A helical minibinder against a Nudix hydrolase domain-containing protein

The target, a Nudix hydrolase domain-containing protein, has the sequence: MAGRPTCREHKLVADVAVLSRGRVLLVRYEDVSGYDGQRGWFLPDDYLKPGEHPDDAAGRILEEQVGRVREAPKLGFIESFGGDGDPWHLIFHYLVRPRRALVPRPNGNVAAAEWFSLRRLPPRDELAHHGWAADALARLLRRSR

The starting design, a minibinder of 63 residues, has the sequence: MKEYSKDLQYFIKILLRFVKNGASRELLMEQAKAFYAYFKENGAPEDAKDFKEVFKEIMKEYR

Modelled complex:
């Protein structure tokens, strides 16, 4: 493997907007060290594992953080951004619309999972990353039409 | 024959699976812009250049 760089850890993230009956599922995490210390409500999200495809990560996030969802999450849009001194990130934003009632099963690092009306989302200061979930959700809904 | 970096091979694999699954041309173009920016801004300009060339070849046959 001459001339190839060493494998590096990439900052790849997937999140999933789970939509049902005019509501979106948001979660709170117990240990936020992997989320830049941000507190508040998130769309279920995680870093991709080494070599993982974003589609598979979206499914894994649902299984680990939400519960069994029969429908496959669909990629809605992608963000690429970085901050001052921070490495660039790629965020793959997914959407899924379960046809059956879904009772969330938070476990591991998920401290709470709640349904919020799309008409009455939490205030931006209760959403992690200064309301990022609301911004991503708005874009997902526009693109899903 | 040029050998792509391990990182670039991974990103190409991500792209190709979206292509196989029928992603729209618009979504693929958006993805390509995001991947290019990622490589450029994370100190991998050679990967960015190679990705751009690979993407052009993929899209020549994409309808």
């Amino acid at each position: 493997m001459a001339g190839r760089p060493t494998c590096r850890e990439h900052k790849l993230v997937a999140d999933v907007a789970v939509l049902s009956r005019g509501r979106v599922l948001l979660v709170r995490y117990e240990d936020v060290s992997g989320y830049d210390g941000q507190r508040g409500w998130f769309l279920p999200d995680d870093y991709l594992k080494p070599g993982e495809h974003p589609d598979d990560a979206a499914g894994r996030i649902l299984e680990e953080q939400v519960g069994r969802v029969r429908e496959a999450p669909k990629l809605g849009f992608i963000e690429s951004f970085g901050g001052d001194g921070d490495p660039w990130h790629l965020i793959f934003h997914y959407l899924v619309r379960p046809r059956r009632a879904l009772v969330p099963r938070p476990n591991g690092n998920v401290a709470a999972a709640e349904w919020f009306s799309l008409r009455r989302l939490p205030p931006r200061d209760e959403l992690a990353h200064h309301g990022w979930a609301a911004d991503a959700l708005a874009r997902l809904l526009r693109r899903s039409r | 024959m040029k050998e792509y970096s391990k990182d670039l091979q991974y990103f190409i694999k991500i792209l190709l699976r979206f292509v196989k699954n029928g992603a729209s041309r618009e979504l693929l173009m958006e993805q390509a812009k995001a991947f290019y920016a990622y490589f450029k801004e994370n100190g991998a300009p050679e990967d960015a250049k190679d990705f751009k060339e690979v993407f052009k070849e993929i899209m020549k046959e994409y309808r």

The site centres on a hydrophobic surface formed by the target's strands, including Leu12, Leu75, Ile78, Leu90, Phe92 and Tyr94. Beside it, a target loop carrying Gly51, Glu52 and His53 leads into a helix with Pro54, Asp55 and Asp56. The target's Trp88, in another loop, and Arg143, in a helix, extend the site.

In the starting binder, the first helix presents Tyr10, Ile14, Arg17 and Phe18 to the region around target His53, while Phe11 lies against the strands. The second helix runs over the strands with Leu27, Gln31, Phe35 and Tyr38, and also reaches target Arg143 and Trp88. All structures and binding effects described here come from computation, not experiment. Each candidate is compared with the parent sequence, meaning the best design up to that point.

The first candidate has glutamate in place of Ala37, on the binder's second helix, and the mutation is predicted to be tolerated. Alanine only grazes target Ser80 and Trp88, and glutamate does no more. The longer, charged side chain finds no new partner, and the parent sequence is kept.

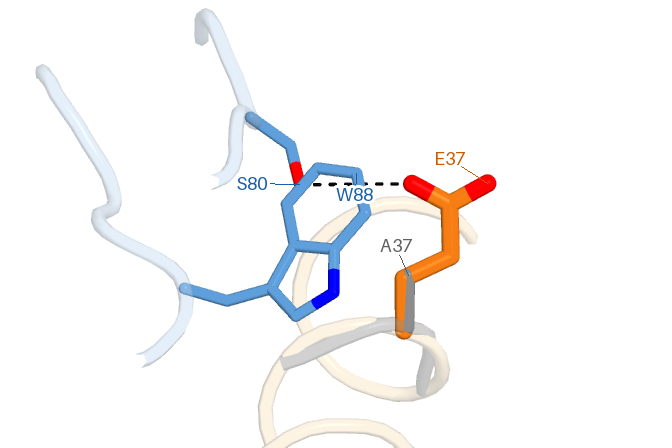
Glutamate (orange) in place of binder Ala37 (gray), with target Ser80 and Trp88 (blue). In every panel, a dashed line is a polar contact in that particular model; the text counts only contacts that most of the models share.

With methionine in place of Phe18, on the first helix, the design is expected to be a much weaker binder. The phenyl ring rests against target His53, Pro54 and Leu75, whereas the methionine variant cannot be placed reliably on the target. Methionine is hydrophobic but flexible, and probably substitutes poorly for a flat, rigid ring here. Phenylalanine stays.

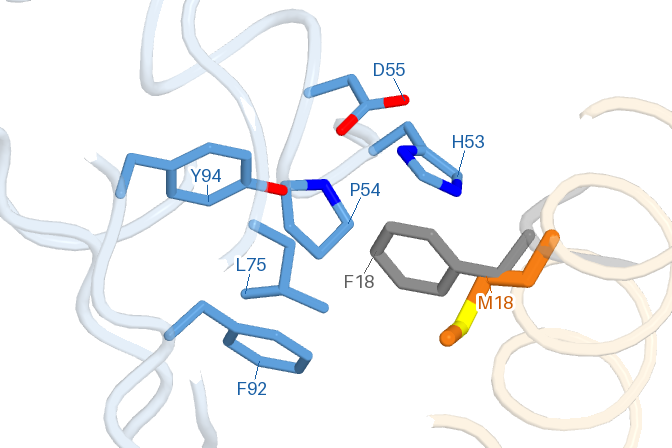
Methionine in place of binder Phe18, laid onto the parent's pose, with target His53, Pro54, Leu75 and Phe92.

Glutamate in place of Lys6, early in the binder's first helix, leaves predicted affinity about where it was. Neither side chain makes a lasting contact with the target, which probably explains why even a reversal of charge matters so little. The mutation is not adopted.

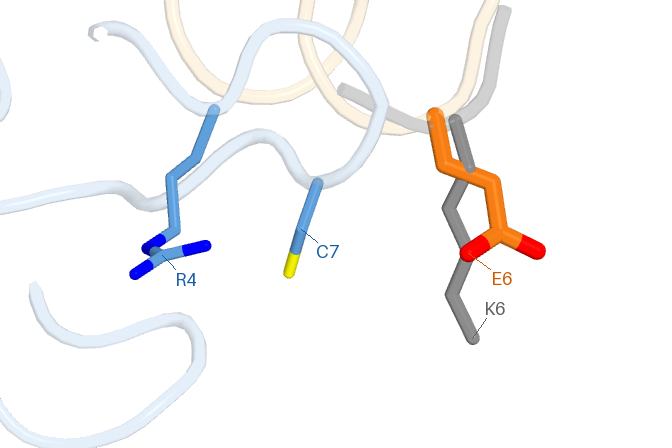
Glutamate in place of binder Lys6, with target Arg4 and Cys7.

Aspartate in place of Glu30, on the binder's second helix, has a neutral predicted effect. Although shorter by a methylene group, aspartate preserves the salt bridge to target Arg143, suggesting that this pairing has some play in its reach. Binder Phe18 also comes against target Asp55, without evident benefit, and the parent sequence stands.

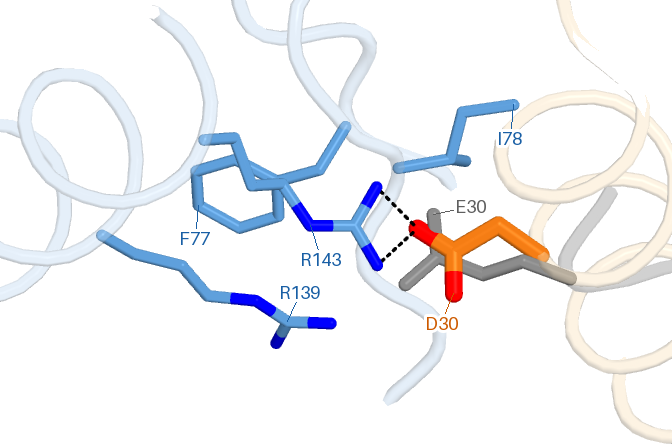
Aspartate in place of binder Glu30, with target Phe77, Ile78, Arg139 and Arg143.

Phenylalanine in place of the same Glu30 is predicted to be severely damaging. The mutation removes the carboxylate that pairs with target Arg143, and no dependable bound arrangement emerges. Set beside the tolerated aspartate, this suggests that the negative charge matters, although the bulk of the ring could also be at fault. Glutamate is retained.

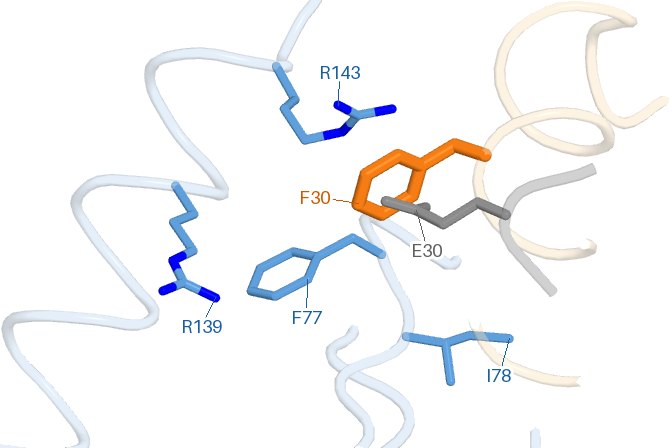
Phenylalanine in place of binder Glu30, with target Phe77, Ile78, Arg139 and Arg143.

A candidate with tryptophan in place of Phe18 underperforms in silico. The indole keeps the contacts with target His53, Pro54 and Leu75, extends to Ile78 and Phe92, and forms a hydrogen bond to Asp55. These added contacts do not explain the decline. The larger ring may fit only with some strain, and the mutation is dropped.

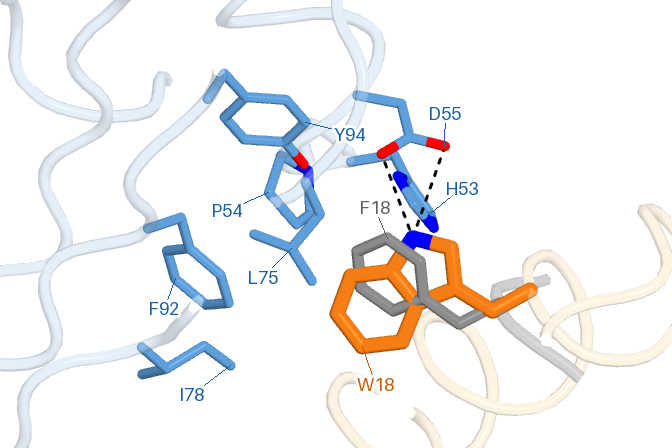
Tryptophan in place of binder Phe18, with target His53, Pro54, Asp55, Leu75, Ile78 and Phe92.

Predicted affinity falls sharply with serine in place of Ile14, on the binder's first helix. Isoleucine nestles against target His53 and Pro54, and its backbone forms a hydrogen bond to His53. The serine variant yields no trustworthy model of the complex. A small polar side chain presumably cannot supply the same nonpolar packing, which may also hold the backbone in position for its bond. Isoleucine remains.

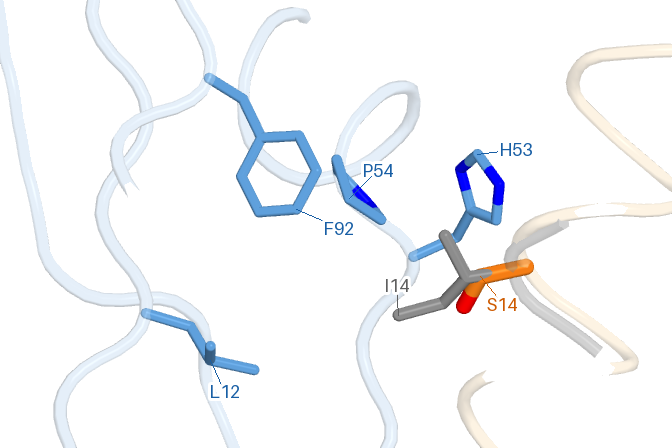
Serine in place of binder Ile14, with target Leu12, His53, Pro54 and Phe92.

Leucine in place of Ala34, on the binder's second helix, performs on a par with the parent sequence in silico. Alanine lies at the edge of contact with target Ile78, Ser80 and Leu90, while leucine sits firmly against Ile78, Glu79 and Leu90. Elsewhere, binder Asn21 gains a hydrogen bond to target Asp55, but binder Tyr38 loses its contact with target Leu90. The gains and the loss may cancel, and alanine is kept.

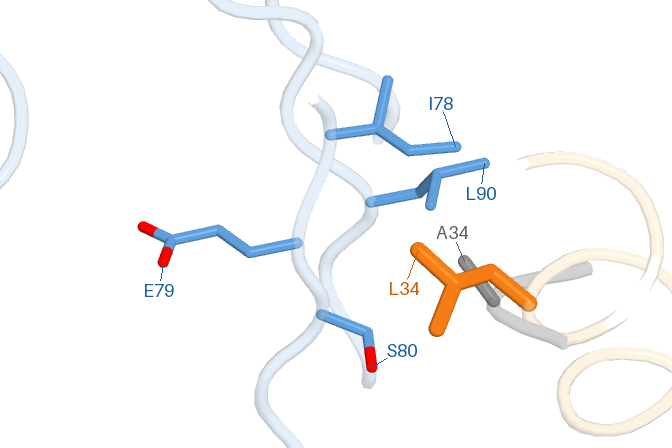
Leucine in place of binder Ala34, with target Ile78, Glu79, Ser80 and Leu90.

For aspartate in place of Arg17, on the binder's first helix, the predicted effect is strongly negative. Arginine lies along target His53 and forms a salt bridge with Asp56, but the variant's position on the target is uncertain. Aspartate would bring a short, negative side chain toward target Asp55 and Asp56, plausibly exchanging attraction for repulsion. The candidate is set aside.

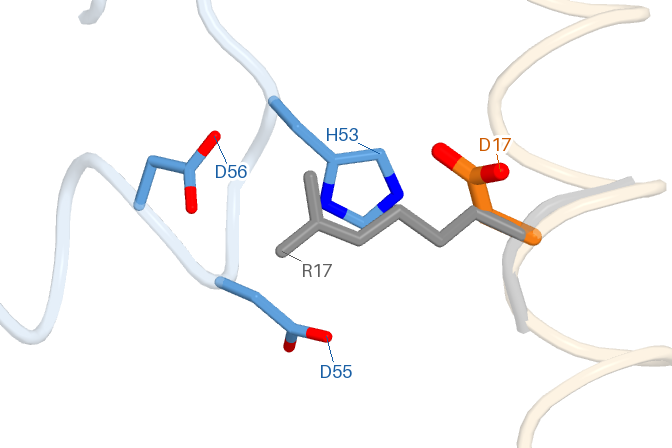
Aspartate in place of binder Arg17, laid onto the parent's pose, with target His53, Asp55 and Asp56.

With threonine in place of Gln31, on the second helix, the design is expected to be a stronger binder. Both residues lean on target Ile78, so the direct contact does not by itself explain the gain. Elsewhere, binder Asn21 forms a hydrogen bond to target Asp55, and binder Ala37 settles against target Trp88. The compact, branched threonine may let the helices seat better. The Asn21 bond is unlikely to be the whole reason, since it also appears with leucine at position 34. This candidate becomes the parent sequence.

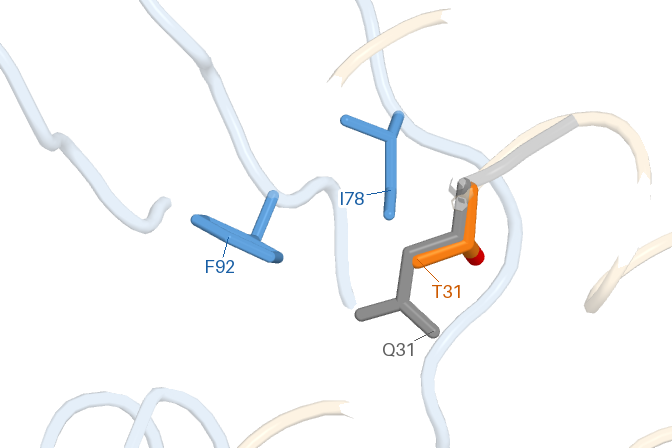
Threonine in place of binder Gln31, with target Ile78 and Phe92.

Tyrosine in place of the binder's Phe18 is predicted to be advantageous. In the current parent, phenylalanine touches target His53, Pro54, Leu75 and Phe92. Tyrosine keeps all but Pro54 and adds a hydrogen bond to target Tyr94, while binder Ala37 loses its packing against target Trp88. Taken with methionine and tryptophan, the result suggests a pocket suited to a single six-membered ring, with a polar partner within reach of a hydroxyl at its tip. Tyr18 joins Thr31 in the parent sequence.

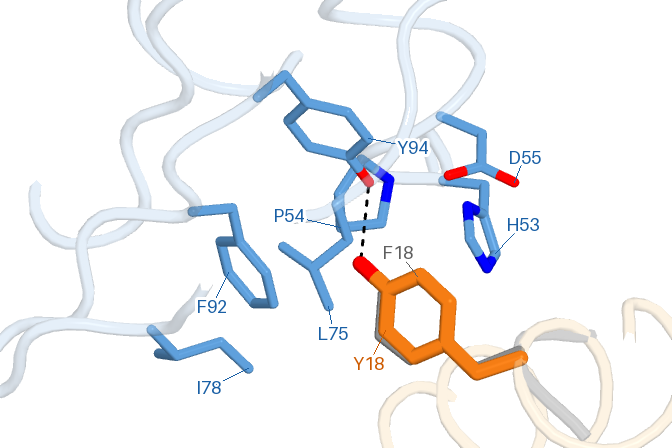
Tyrosine in place of binder Phe18, with target His53, Pro54, Leu75, Phe92 and Tyr94.

Arginine in place of Lys13, on the binder's first helix, makes no appreciable difference to predicted affinity. Each residue merely brushes target His53. The positive charge is conserved and the guanidinium group picks up no new interaction, so lysine stays.

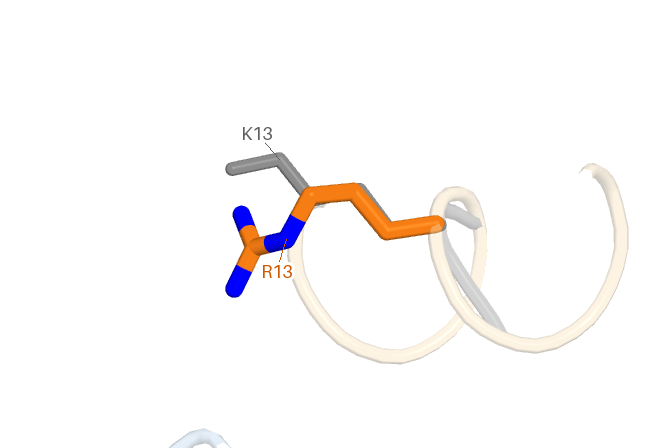
Arginine in place of binder Lys13, with no target residue near enough to draw.

The candidate with alanine in place of Arg17 underperforms by a wide margin in silico. In this parent, arginine forms salt bridges with both Asp55 and Asp56 of the target and still lies against His53. With alanine, no convincing complex is obtained. Because alanine introduces no opposing charge, the loss of arginine's own interactions appears sufficient to do the harm. The mutation is discarded.

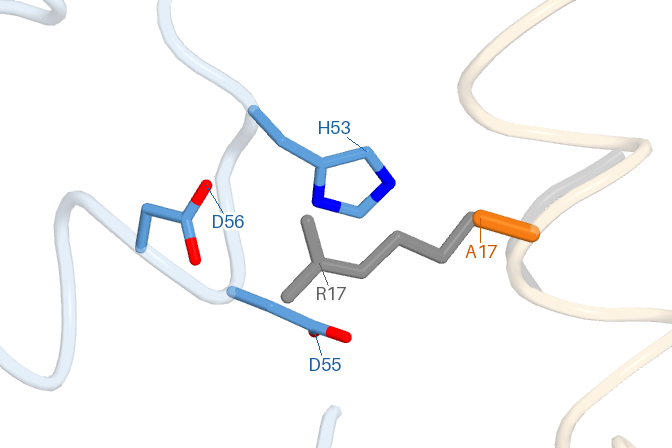
Alanine in place of binder Arg17, laid onto the parent's pose, with target His53, Asp55 and Asp56.

Methionine in place of Glu41, late in the binder's second helix, is predicted to be tolerated. Both side chains rest on target Trp88. The methylene groups of glutamate may already provide what this contact needs, leaving little for a more hydrophobic residue to add. The parent sequence is unchanged.

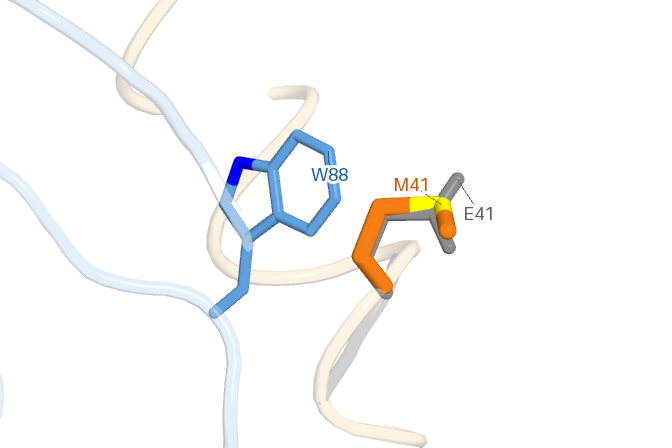
Methionine in place of binder Glu41, with target Trp88.

With histidine in place of Tyr10, on the binder's first helix, predicted affinity holds roughly steady. Tyrosine lies against target Gly51 and Glu52 and forms a hydrogen bond to the Glu52 backbone. Histidine gives up the packing on Glu52 but retains the rest. Either polar ring seems able to serve this loop, and tyrosine is kept.

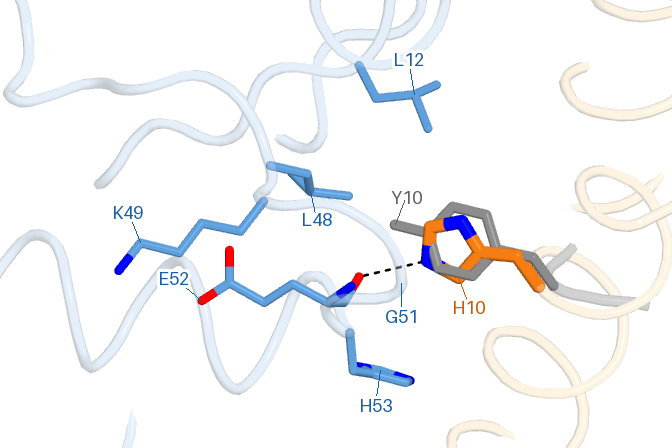
Histidine in place of binder Tyr10, with target Leu12, Gly51, Glu52 and His53.

Glutamate in place of Lys6, now in the parent carrying Thr31 and Tyr18, again has a neutral predicted effect. As before, neither lysine nor glutamate engages the target consistently, and the mutation is not carried forward.

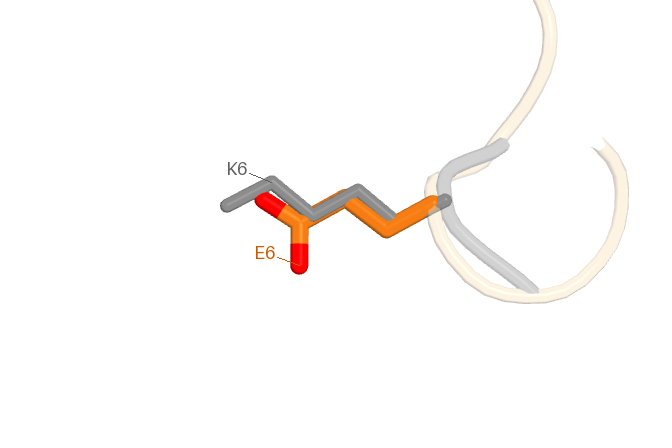
Glutamate in place of binder Lys6, with no target residue within drawing range.

A candidate with glutamate in place of Asp7, on the first helix, is expected to bind about as well as its parent. Asp7 touches and hydrogen-bonds to target His10 in the starting design, but has no stable partner in the current parent. Lengthening the acidic side chain does not restore one, and aspartate remains.

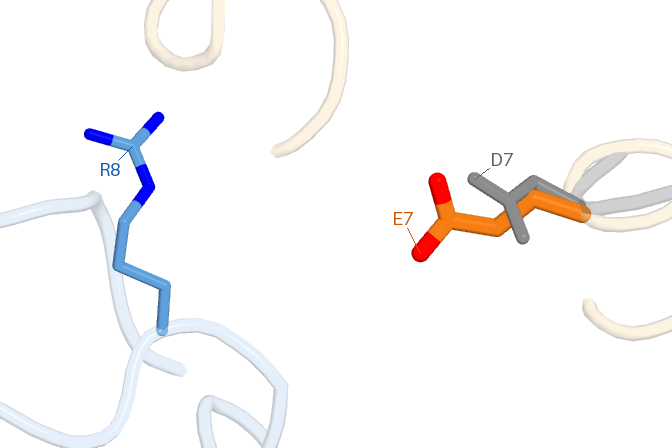
Glutamate in place of binder Asp7, with target Arg8.

Leucine in place of the binder's Arg17 makes predicted affinity fall steeply. Leucine might mimic the nonpolar part of arginine against target His53, but cannot pair with Asp55 or Asp56, and the variant has no well-defined placement. Together with aspartate and alanine, it suggests that this position depends on a long, positively charged side chain. Arginine is retained.

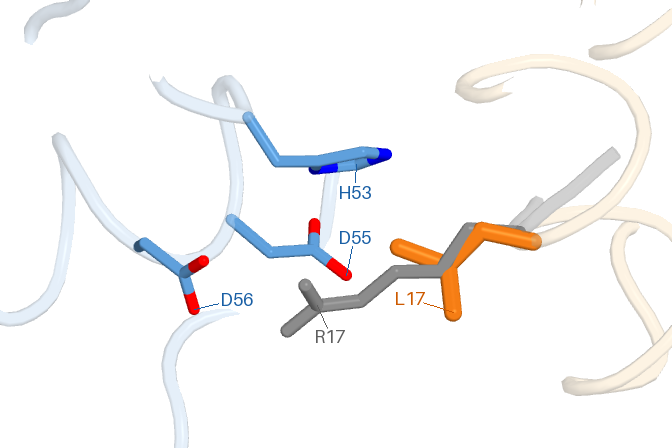
Leucine in place of binder Arg17, laid onto the parent's pose, with target His53, Asp55 and Asp56.

The best design overall carries threonine in place of Gln31 and tyrosine in place of Phe18. It is expected to be a stronger binder than the starting design, and its interface is modelled with confidence. Its sequence is: MKEYSKDLQYFIKILLRYVKNGASRELLMETAKAFYAYFKENGAPEDAKDFKEVFKEIMKEYR

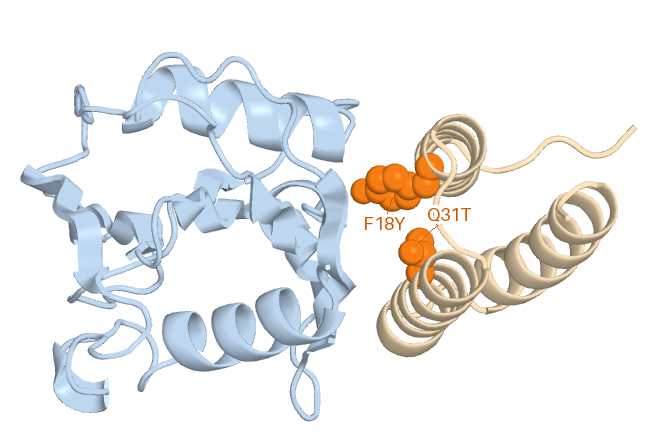
The whole final complex, with the target in pale blue, the binder in pale orange and the side chains of binder Tyr18 and Thr31 as orange spheres.

The predictions favor a binder whose first helix gathers positions 14, 17 and 18 around target His53. Position 14 suits a branched hydrophobic residue such as isoleucine, and position 17 suits arginine, which reaches target Asp55 and Asp56. At position 18, tyrosine does best among the residues tried, combining aromatic packing with a hydrogen bond to target Tyr94. On the second helix, the predictions favor threonine over glutamine at position 31, against target Ile78, and either acidic residue at position 30, opposite target Arg143. Binder Phe11, Leu27, Phe35 and Tyr38 cover the hydrophobic strands in the model, although no mutation tests their importance.

The changes to avoid are serine at binder position 14, an acidic or nonpolar replacement at 17, methionine or tryptophan at 18, and phenylalanine at 30. Positions 6, 7, 10, 13, 34, 37 and 41 accept the mutations tried with little predicted effect. Extra contact is not enough in itself on this target, where the predictions appear to favor paired charges and side chains sized to the space available.